The target is a DUF86 domain-containing protein from Brachybacterium, and the binder is a nanobody. The site spans two helical stretches and an adjoining loop, where hydrophobic side chains lie among charged ones.

Target sequence: MTDDRPSLDELRSALDEIIAQVDYIRAHGGGAFCAPDVKSQVLQSAACHLIIQFQAVLEDLPAGFPATNADLPFVAVRGMRNRLAHGYGDVDSVLLWNTLDEDLPIFIAELKRRLG

Starting nanobody: QVQLVESGGGSVQAGGSLRLSCAASGSTDEIATMGWFRQAPGKEREGVAALSRYYSKTYYADSVKGRFTVSLDNAKNTVYLQMNSLKPEDTALYYCAARFNWSSSGLDPSTYDYWGQGTQVTVSA

Folding the sequences together gives this model.
Amino acid sequence: MTDDRPSLDELRSALDEIIAQVDYIRAHGGGAFCAPDVKSQVLQSAACHLIIQFQAVLEDLPAGFPATNADLPFVAVRGMRNRLAHGYGDVDSVLLWNTLDEDLPIFIAELKRRLG
Amino acid sequence: QVQLVESGGGSVQAGGSLRLSCAASGSTDEIATMGWFRQAPGKEREGVAALSRYYSKTYYADSVKGRFTVSLDNAKNTVYLQMNSLKPEDTALYYCAARFNWSSSGLDPSTYDYWGQGTQVTVSA
Repeated sequence: MTDDRPSLDELRSALDEIIAQVDYIRAHGGGAFCAPDVKSQVLQSAACHLIIQFQAVLEDLPAGFPATNADLPFVAVRGMRNRLAHGYGDVDSVLLWNTLDEDLPIFIAELKRRLG
Repeated sequence: QVQLVESGGGSVQAGGSLRLSCAASGSTDEIATMGWFRQAPGKEREGVAALSRYYSKTYYADSVKGRFTVSLDNAKNTVYLQMNSLKPEDTALYYCAARFNWSSSGLDPSTYDYWGQGTQVTVSA
């Protein structure tokens, strides 16, 4: 019976699109990302959207994959998405930067490795 | 807001053992790493041991490897530090700390977001 979920190839493509945009933001550097100007505000908004998009991709993973890979930070990403989506106070720009500069690249690389 | 409460400190003779506990409460779902730091009088705060919930990673300072073990009870949001073969130089105020980000820098205190008040460990010769 055909499942409505995206194929593994579609999921990998979505991850590639996300990491490409993360890399673009990272290329500006943490100083520019956190600066008190309009450019940084645009970069930070894009970063928030990417985290929300990433959580949506995680929700489309094959059934059982998160449970068998519980050492990956599925819970942490969902928590951050919930804060961003609910308008919970300002997310610290340094925390947002560290998420994009280190946490997401590591998580995405490991996801791609485990998905094959 | 995360609150961290340490317990289990005390005085012990050299060669003895202590077990520290740190209970986390509040918005704990986003905590990625919990760790133990210590500060002796007149010295800088230093990393002792830390455990990430993710990537099956643990971190130990060279000075405690083989003597100290960090462990985590996810159901209770409690991290433990088992300290064996204690030495006078282990005397310090021990702090529990937690951070949101799951990066690879496990023992750098500047990367930790939440801190407890500390529990004293005193090891006499």

Every structure and binding effect here is a computational prediction; nothing was measured. Residues are numbered sequentially along each chain, rather than by an antibody scheme.

At the start, all three of the nanobody's binding loops reach the site. Glu30 in CDR1 pairs with target Arg83. Tyr54 and Tyr55 in CDR2 lie against the target loop around Leu72 and Pro73. CDR3, from Phe100 to Ser104, meets both helical stretches.

## Round 1: Neighbors in CDR3

What happens when F100Y and N101L are made together? The pair is predicted to improve binding, and this design becomes the current lead.

Tyr100 rests against target Arg83 and Leu95, just as phenylalanine does. Next door, Asn101 only grazes the target, whereas Leu101 settles against its Leu95 and Asn98. Binder Ser103 also gains contact with target Asp103. A nonpolar side chain is a plausible match for Leu95, but the two mutations' contributions cannot be separated.

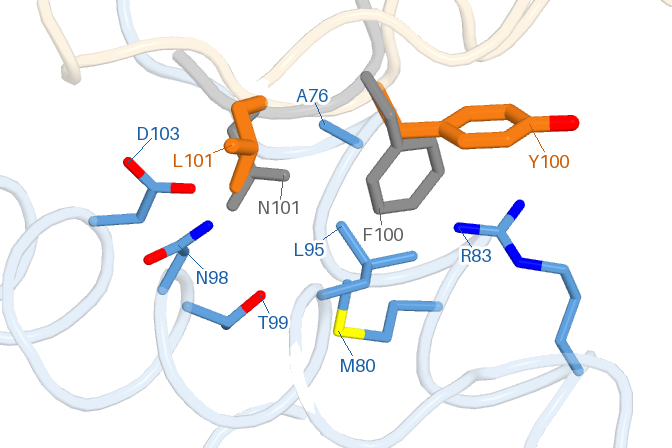
F100Y and N101L near target Arg83, Leu95 and Asn98, with old side chains in gray, new ones in orange and target residues in blue. The close-ups each come from a single predicted structure, whose polar contacts are dashed; the text counts only contacts that most of the models share.

## Round 2: Glycine at 101

How does L101G fare? Predicted binding is greatly reduced, so Leu101 stays.

The variant has no reliable placement on the target. Glycine removes the side chain that meets target Leu95 and Asn98 and makes the backbone more flexible. Either could contribute to the loss.

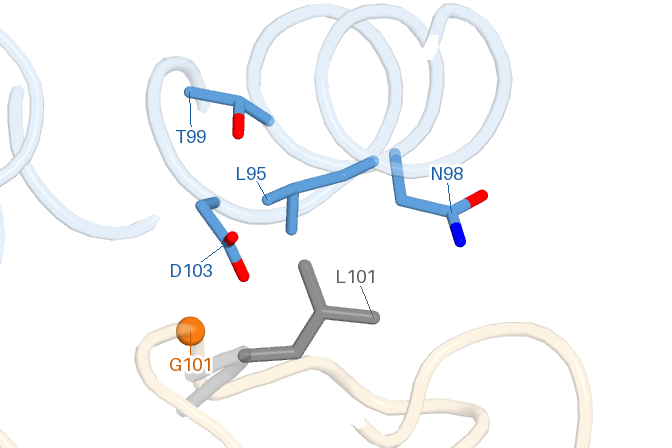
L101G beside target Leu95, Asn98, Thr99 and Asp103.

## Round 3: A hydroxyl in CDR2

What does Y55F, which removes a single hydroxyl, do? The predicted effect is strongly positive, and Phe55 joins the lead.

The ring keeps its contacts with target Leu72, Pro73, Ile106 and Glu110, though the backbone hydrogen bond to target Asp71 disappears. CDR3 shifts too: Leu101 now reaches target Thr99 and Asp103, and the backbone of Trp102 gains a hydrogen bond to Asp103. Meanwhile, binder Tyr54 loses its packing against target Ala76, as does binder Ser103 against Asp103. This largely nonpolar patch probably suits a ring with no hydroxyl to satisfy.

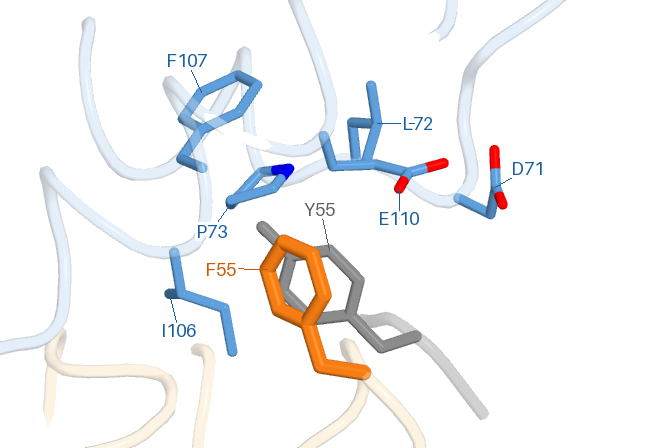
Y55F among target Asp71, Leu72, Pro73, Ile106, Phe107 and Glu110.

## Round 4: An isomer at 101

What comes of the isomer swap L101I? It is predicted to impair binding severely, and the lead is kept.

Leu101 here touches target Met80, Leu95, Asn98, Thr99 and Asp103, while the variant yields no trustworthy binding mode. Isoleucine is similarly hydrophobic but branches closer to the backbone. That shape may sit poorly in this particular design, though there are no new contacts to confirm it.

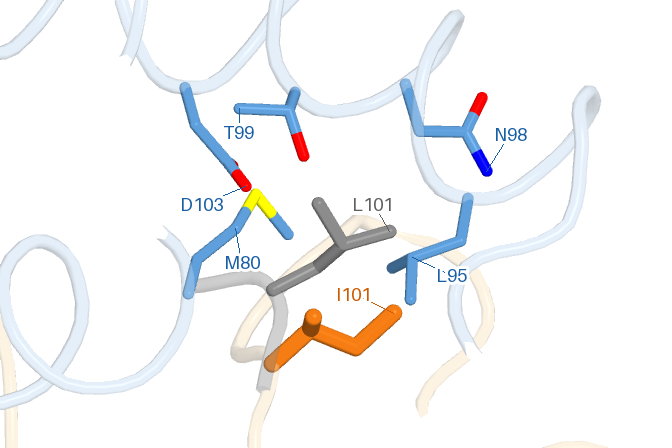
L101I near target Met80, Leu95, Asn98, Thr99 and Asp103.

## Round 5: The middle of CDR3

How do W102Y and S104N affect the complex? Predicted binding falls sharply, and neither mutation is adopted.

In the lead, Trp102 lies among target Pro73, Ala76, Val77, Met80 and Phe107 and hydrogen bonds with Asp103. Binder Ser104 bonds to the same aspartate and to the backbone of target Asn98. The variant's position is uncertain. Tyrosine cannot reproduce tryptophan's broad ring system, and asparagine places its polar groups differently from serine, so either could be responsible.

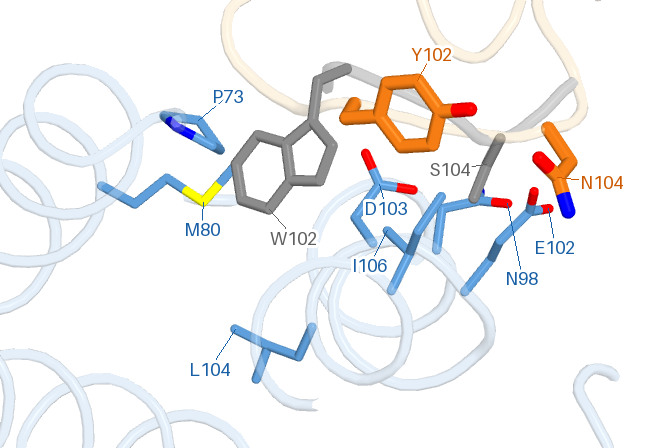
W102Y and S104N laid onto the earlier design's pose, near target Pro73, Met80, Asn98 and Asp103.

## Round 6: Two acidic residues

What about E30D together with D113Q? Predicted binding is improved, and both are carried forward.

In the preceding lead, Glu30 touches target Val75 and Gly79 but no longer has its starting salt bridge to Arg83. Asp30 keeps those contacts and restores the bridge, suggesting that the shorter acid places its charge more suitably. Binder position 113 only brushes target Leu95, before and after. The salt bridge is the more visible explanation, but removing a negative charge near an acidic target surface could also help.

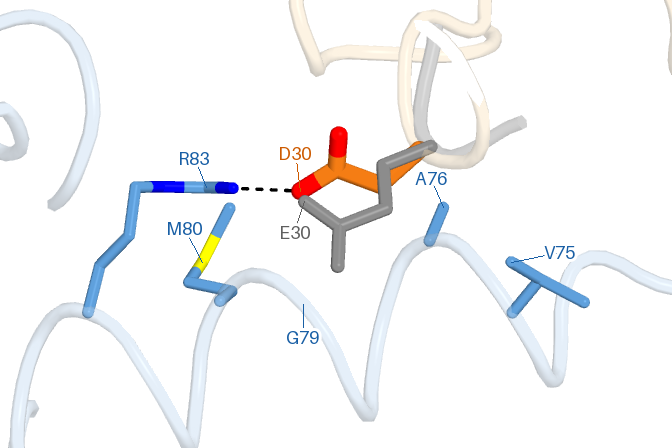
E30D beside target Val75, Gly79 and Arg83.

## Round 7: Positions 101 and 111

Where does pairing L101N with T111D take the design? The predicted effect is strongly negative, so the lead stands.

No dependable complex emerges. Leu101 lies across target Leu95, Asn98, Thr99 and Asp103, while binder Thr111 hardly reaches Asn98. Losing the leucine is thus the likelier cause, although the added charge may play a part.

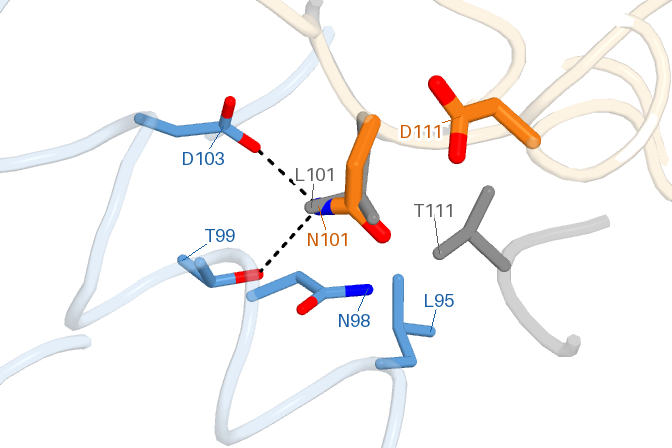
L101N and T111D with target Leu95, Asn98, Thr99 and Asp103.

## Round 8: Positions 55 and 101

What follows from combining F55Y and L101G? The combination is predicted to impair binding greatly and is dropped.

The nanobody cannot be placed with confidence. The hydroxyl returns to the ring that meets target Leu72, Pro73, Ile106 and Phe107, and the side chain facing target Leu95 vanishes. The result agrees with rounds 2 and 3, which examine these positions separately.

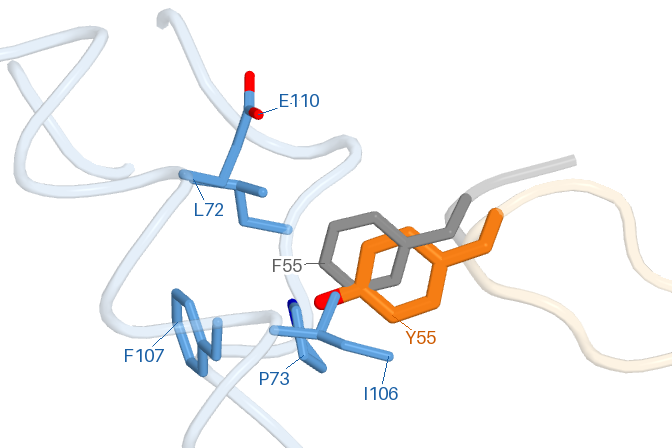
F55Y among target Leu72, Pro73, Ile106, Phe107 and Glu110.

## Round 9: A methyl group at 105

How does the design respond to S105T? Predicted binding is essentially unchanged, and Ser105 remains.

Both serine and threonine only skim target Glu102, so the extra methyl group appears to have little to engage or obstruct.

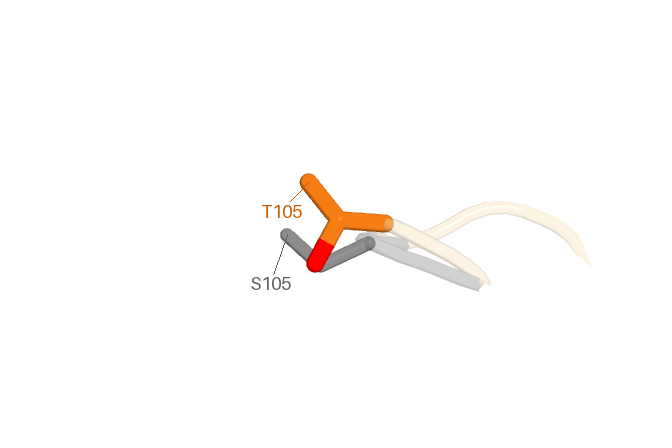
S105T, with no target residue close enough to be drawn.

## Round 10: Adjacent serines

What do S104E and S105N do together? The predicted effect is roughly neutral, so the lead keeps its serines.

Glu104 retains contact with target Asn98 and a backbone hydrogen bond to Asp103. It loses serine's side-chain hydrogen bonds and brings a negative charge near target Asp101, Glu102 and Asp103. Binder Asn105 makes no lasting contact. These changes look unfavorable and do not explain the outcome, but the Ser104 hydroxyl seems dispensable here.

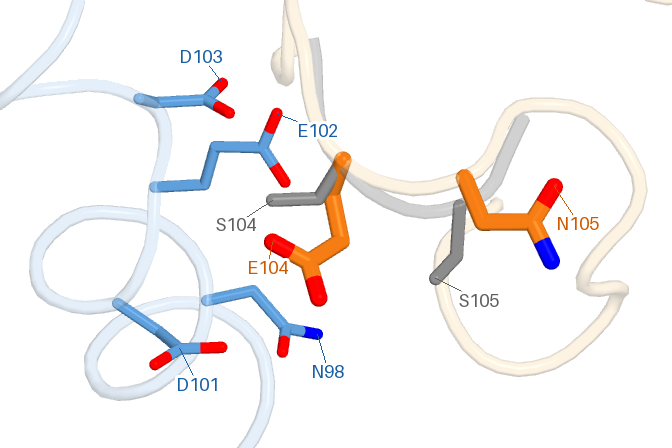
S104E and S105N near target Asn98, Asp101, Glu102 and Asp103.

## Round 11: Proline in CDR2

What is the effect of F55P? Predicted binding is much reduced, and Phe55 is retained.

The modeled arrangement becomes unreliable. Proline's small ring is unlikely to span the target surface from Leu72 and Pro73 to Ile106, Phe107 and Glu110. Its constrained backbone may also reshape CDR2.

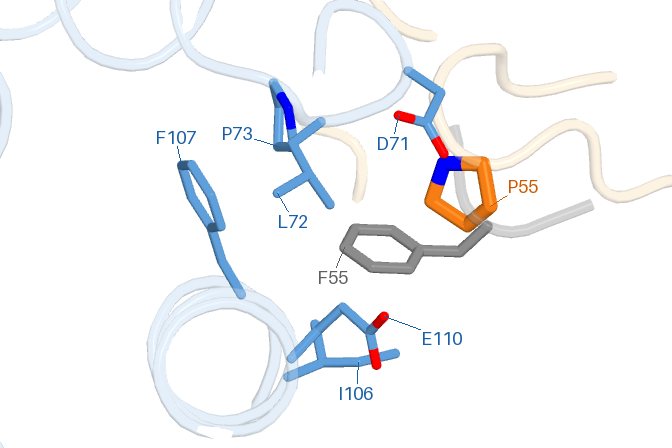
F55P laid onto the earlier design's pose, near target Leu72, Pro73, Ile106 and Phe107.

## Round 12: Positions 30 and 101

How does D30S perform alongside L101I? The pair is predicted to impair binding substantially, and neither is kept.

Ser30 cannot form the salt bridge to target Arg83 and makes only glancing contact with Val75 and Gly79. Ile101 still meets target Leu95, Asn98 and Asp103, but not Thr99. Binder Ser103 also loses its hydrogen bond to target Glu102. With contacts lost in both loops, the blame cannot be assigned to one mutation.

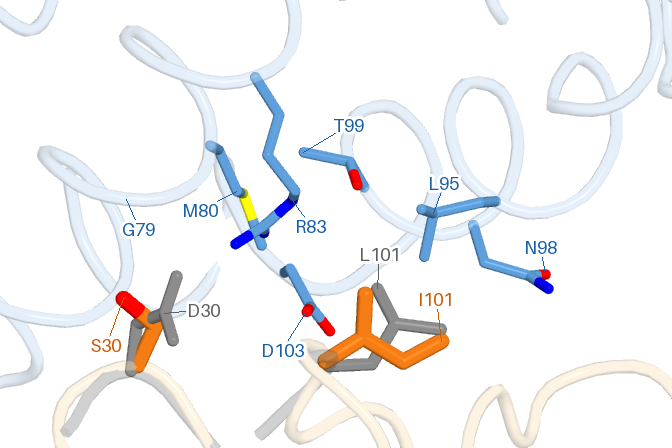
D30S and L101I with target Gly79, Arg83, Leu95, Asn98, Thr99 and Asp103.

## Round 13: A charge at 113

What does Q113E bring? Predicted binding stays about level, and the lead keeps Gln113.

Glutamine scarcely reaches target Leu95, while glutamate sits near the like-charged target Asp92. Any repulsion seems small, perhaps because water screens it at the edge of the interface. This tolerance for an acid also points toward Asp30 as the main contributor in round 6.

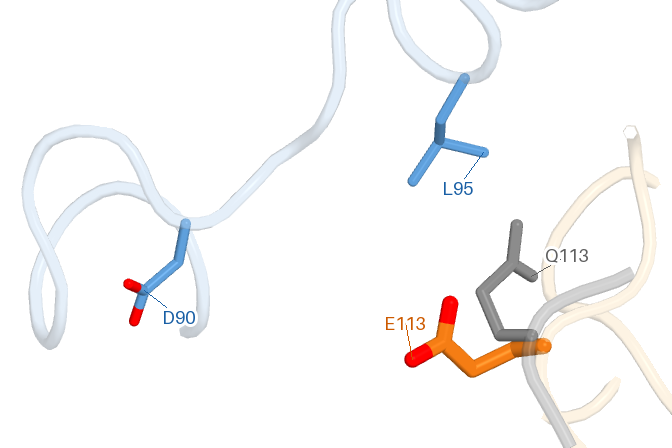
Q113E near target Asp90 and Leu95.

## Round 14: Positions 101 and 110

What if L101I comes with S110P? Predicted binding is about the same, and the lead is not replaced.

Ile101 contacts target Leu95 and Asp103 but gives up Asn98 and Thr99. Pro110, like serine, only grazes target Val94. Binder Ser104 gains a hydrogen bond to target Asn98 and contact with Glu102. Given rounds 4 and 12, the cost of isoleucine appears to depend on context. Proline may hold the loop in a shape that accommodates it.

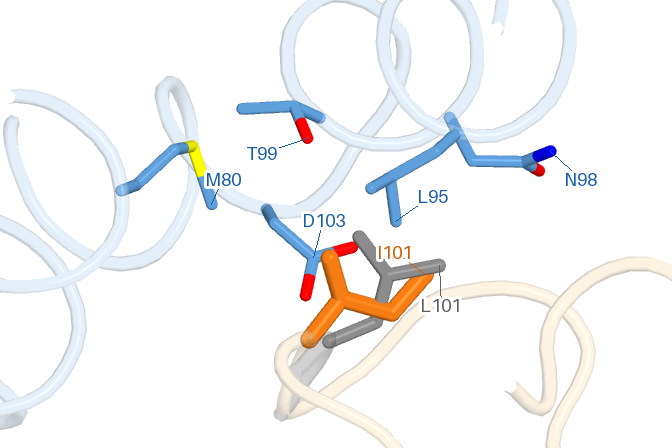
L101I beside target Met80, Leu95, Asn98, Thr99 and Asp103.

## Round 15: Glycine at 110

How does S110G compare with the lead? Its predicted effect is negligible, so Ser110 stays.

Either residue makes only faint contact with target Val94, suggesting that the serine side chain contributes little directly.

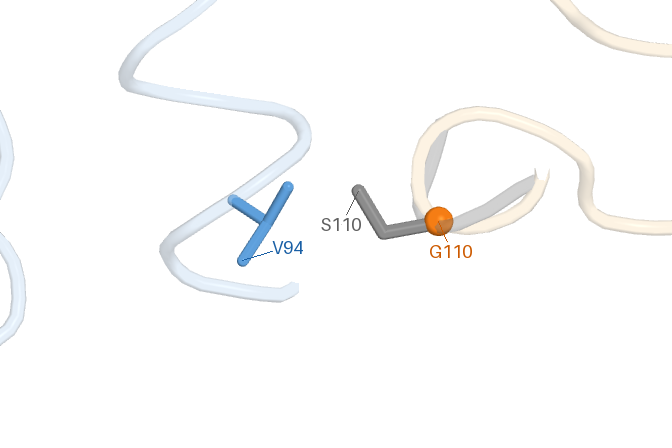
S110G next to target Val94.

## Round 16: Positions 55 and 103

What results from F55L with S103R? The predicted effect is strongly negative, and both are discarded.

Leu55 loses phenylalanine's contacts with target Leu72, Pro73, Ile106, Phe107 and Glu110, merely brushing Asp71. Binder Arg103 keeps the backbone hydrogen bond to target Asp103 and reaches Ile106, but it loses serine's bond to Glu102 and forms no salt bridge. Binder Trp102 also loses its bond to the Asp103 backbone. The missing aromatic ring is a plausible cause, though arginine's bulk may contribute.

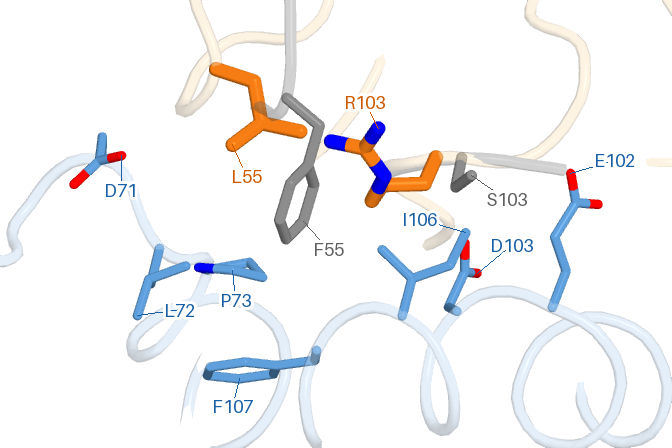
F55L and S103R near target Asp71, Leu72, Pro73, Glu102, Asp103 and Ile106.

## What this target wants

The best design is the lead from round 6, carrying E30D, Y55F, F100Y, N101L and D113Q. Its predicted binding is greatly improved over the start, and its interface is modeled with confidence.

Final nanobody: QVQLVESGGGSVQAGGSLRLSCAASGSTDDIATMGWFRQAPGKEREGVAALSRYFSKTYYADSVKGRFTVSLDNAKNTVYLQMNSLKPEDTALYYCAARYLWSSSGLDPSTYQYWGQGTQVTVSA

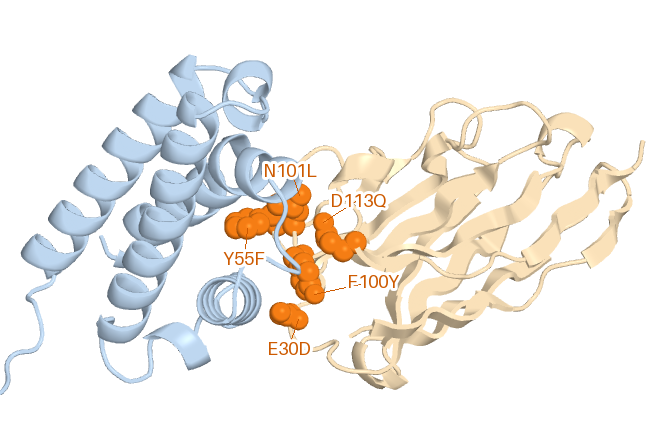
The final complex, with the target in pale blue, the binder in pale orange and the side chains that differ from the start as orange spheres.

The predictions favor a hydrophobic center on the binder: phenylalanine at 55 against target Leu72, Pro73, Ile106 and Phe107, and leucine at 101 against target Leu95, Asn98 and Thr99. Binder Trp102 spans both helical stretches and looks worth keeping, although it is never changed alone. Tyr54 and Tyr100 add flanking aromatic contacts whose individual value is untested.

Around that center, the predictions favor a short acid at binder position 30 to pair with target Arg83, and a CDR3 backbone at 102 to 104 that hydrogen bonds to target Asp103. Binder positions 105, 110 and 113 tolerate the substitutions tried, and 104 can accept glutamate alongside Asn105.

They argue against losing the aromatic ring at 55 or restoring its hydroxyl, and against glycine or, less certainly, asparagine at 101. Even isoleucine is risky there, matching the lead's predicted binding only when accompanied by Pro110.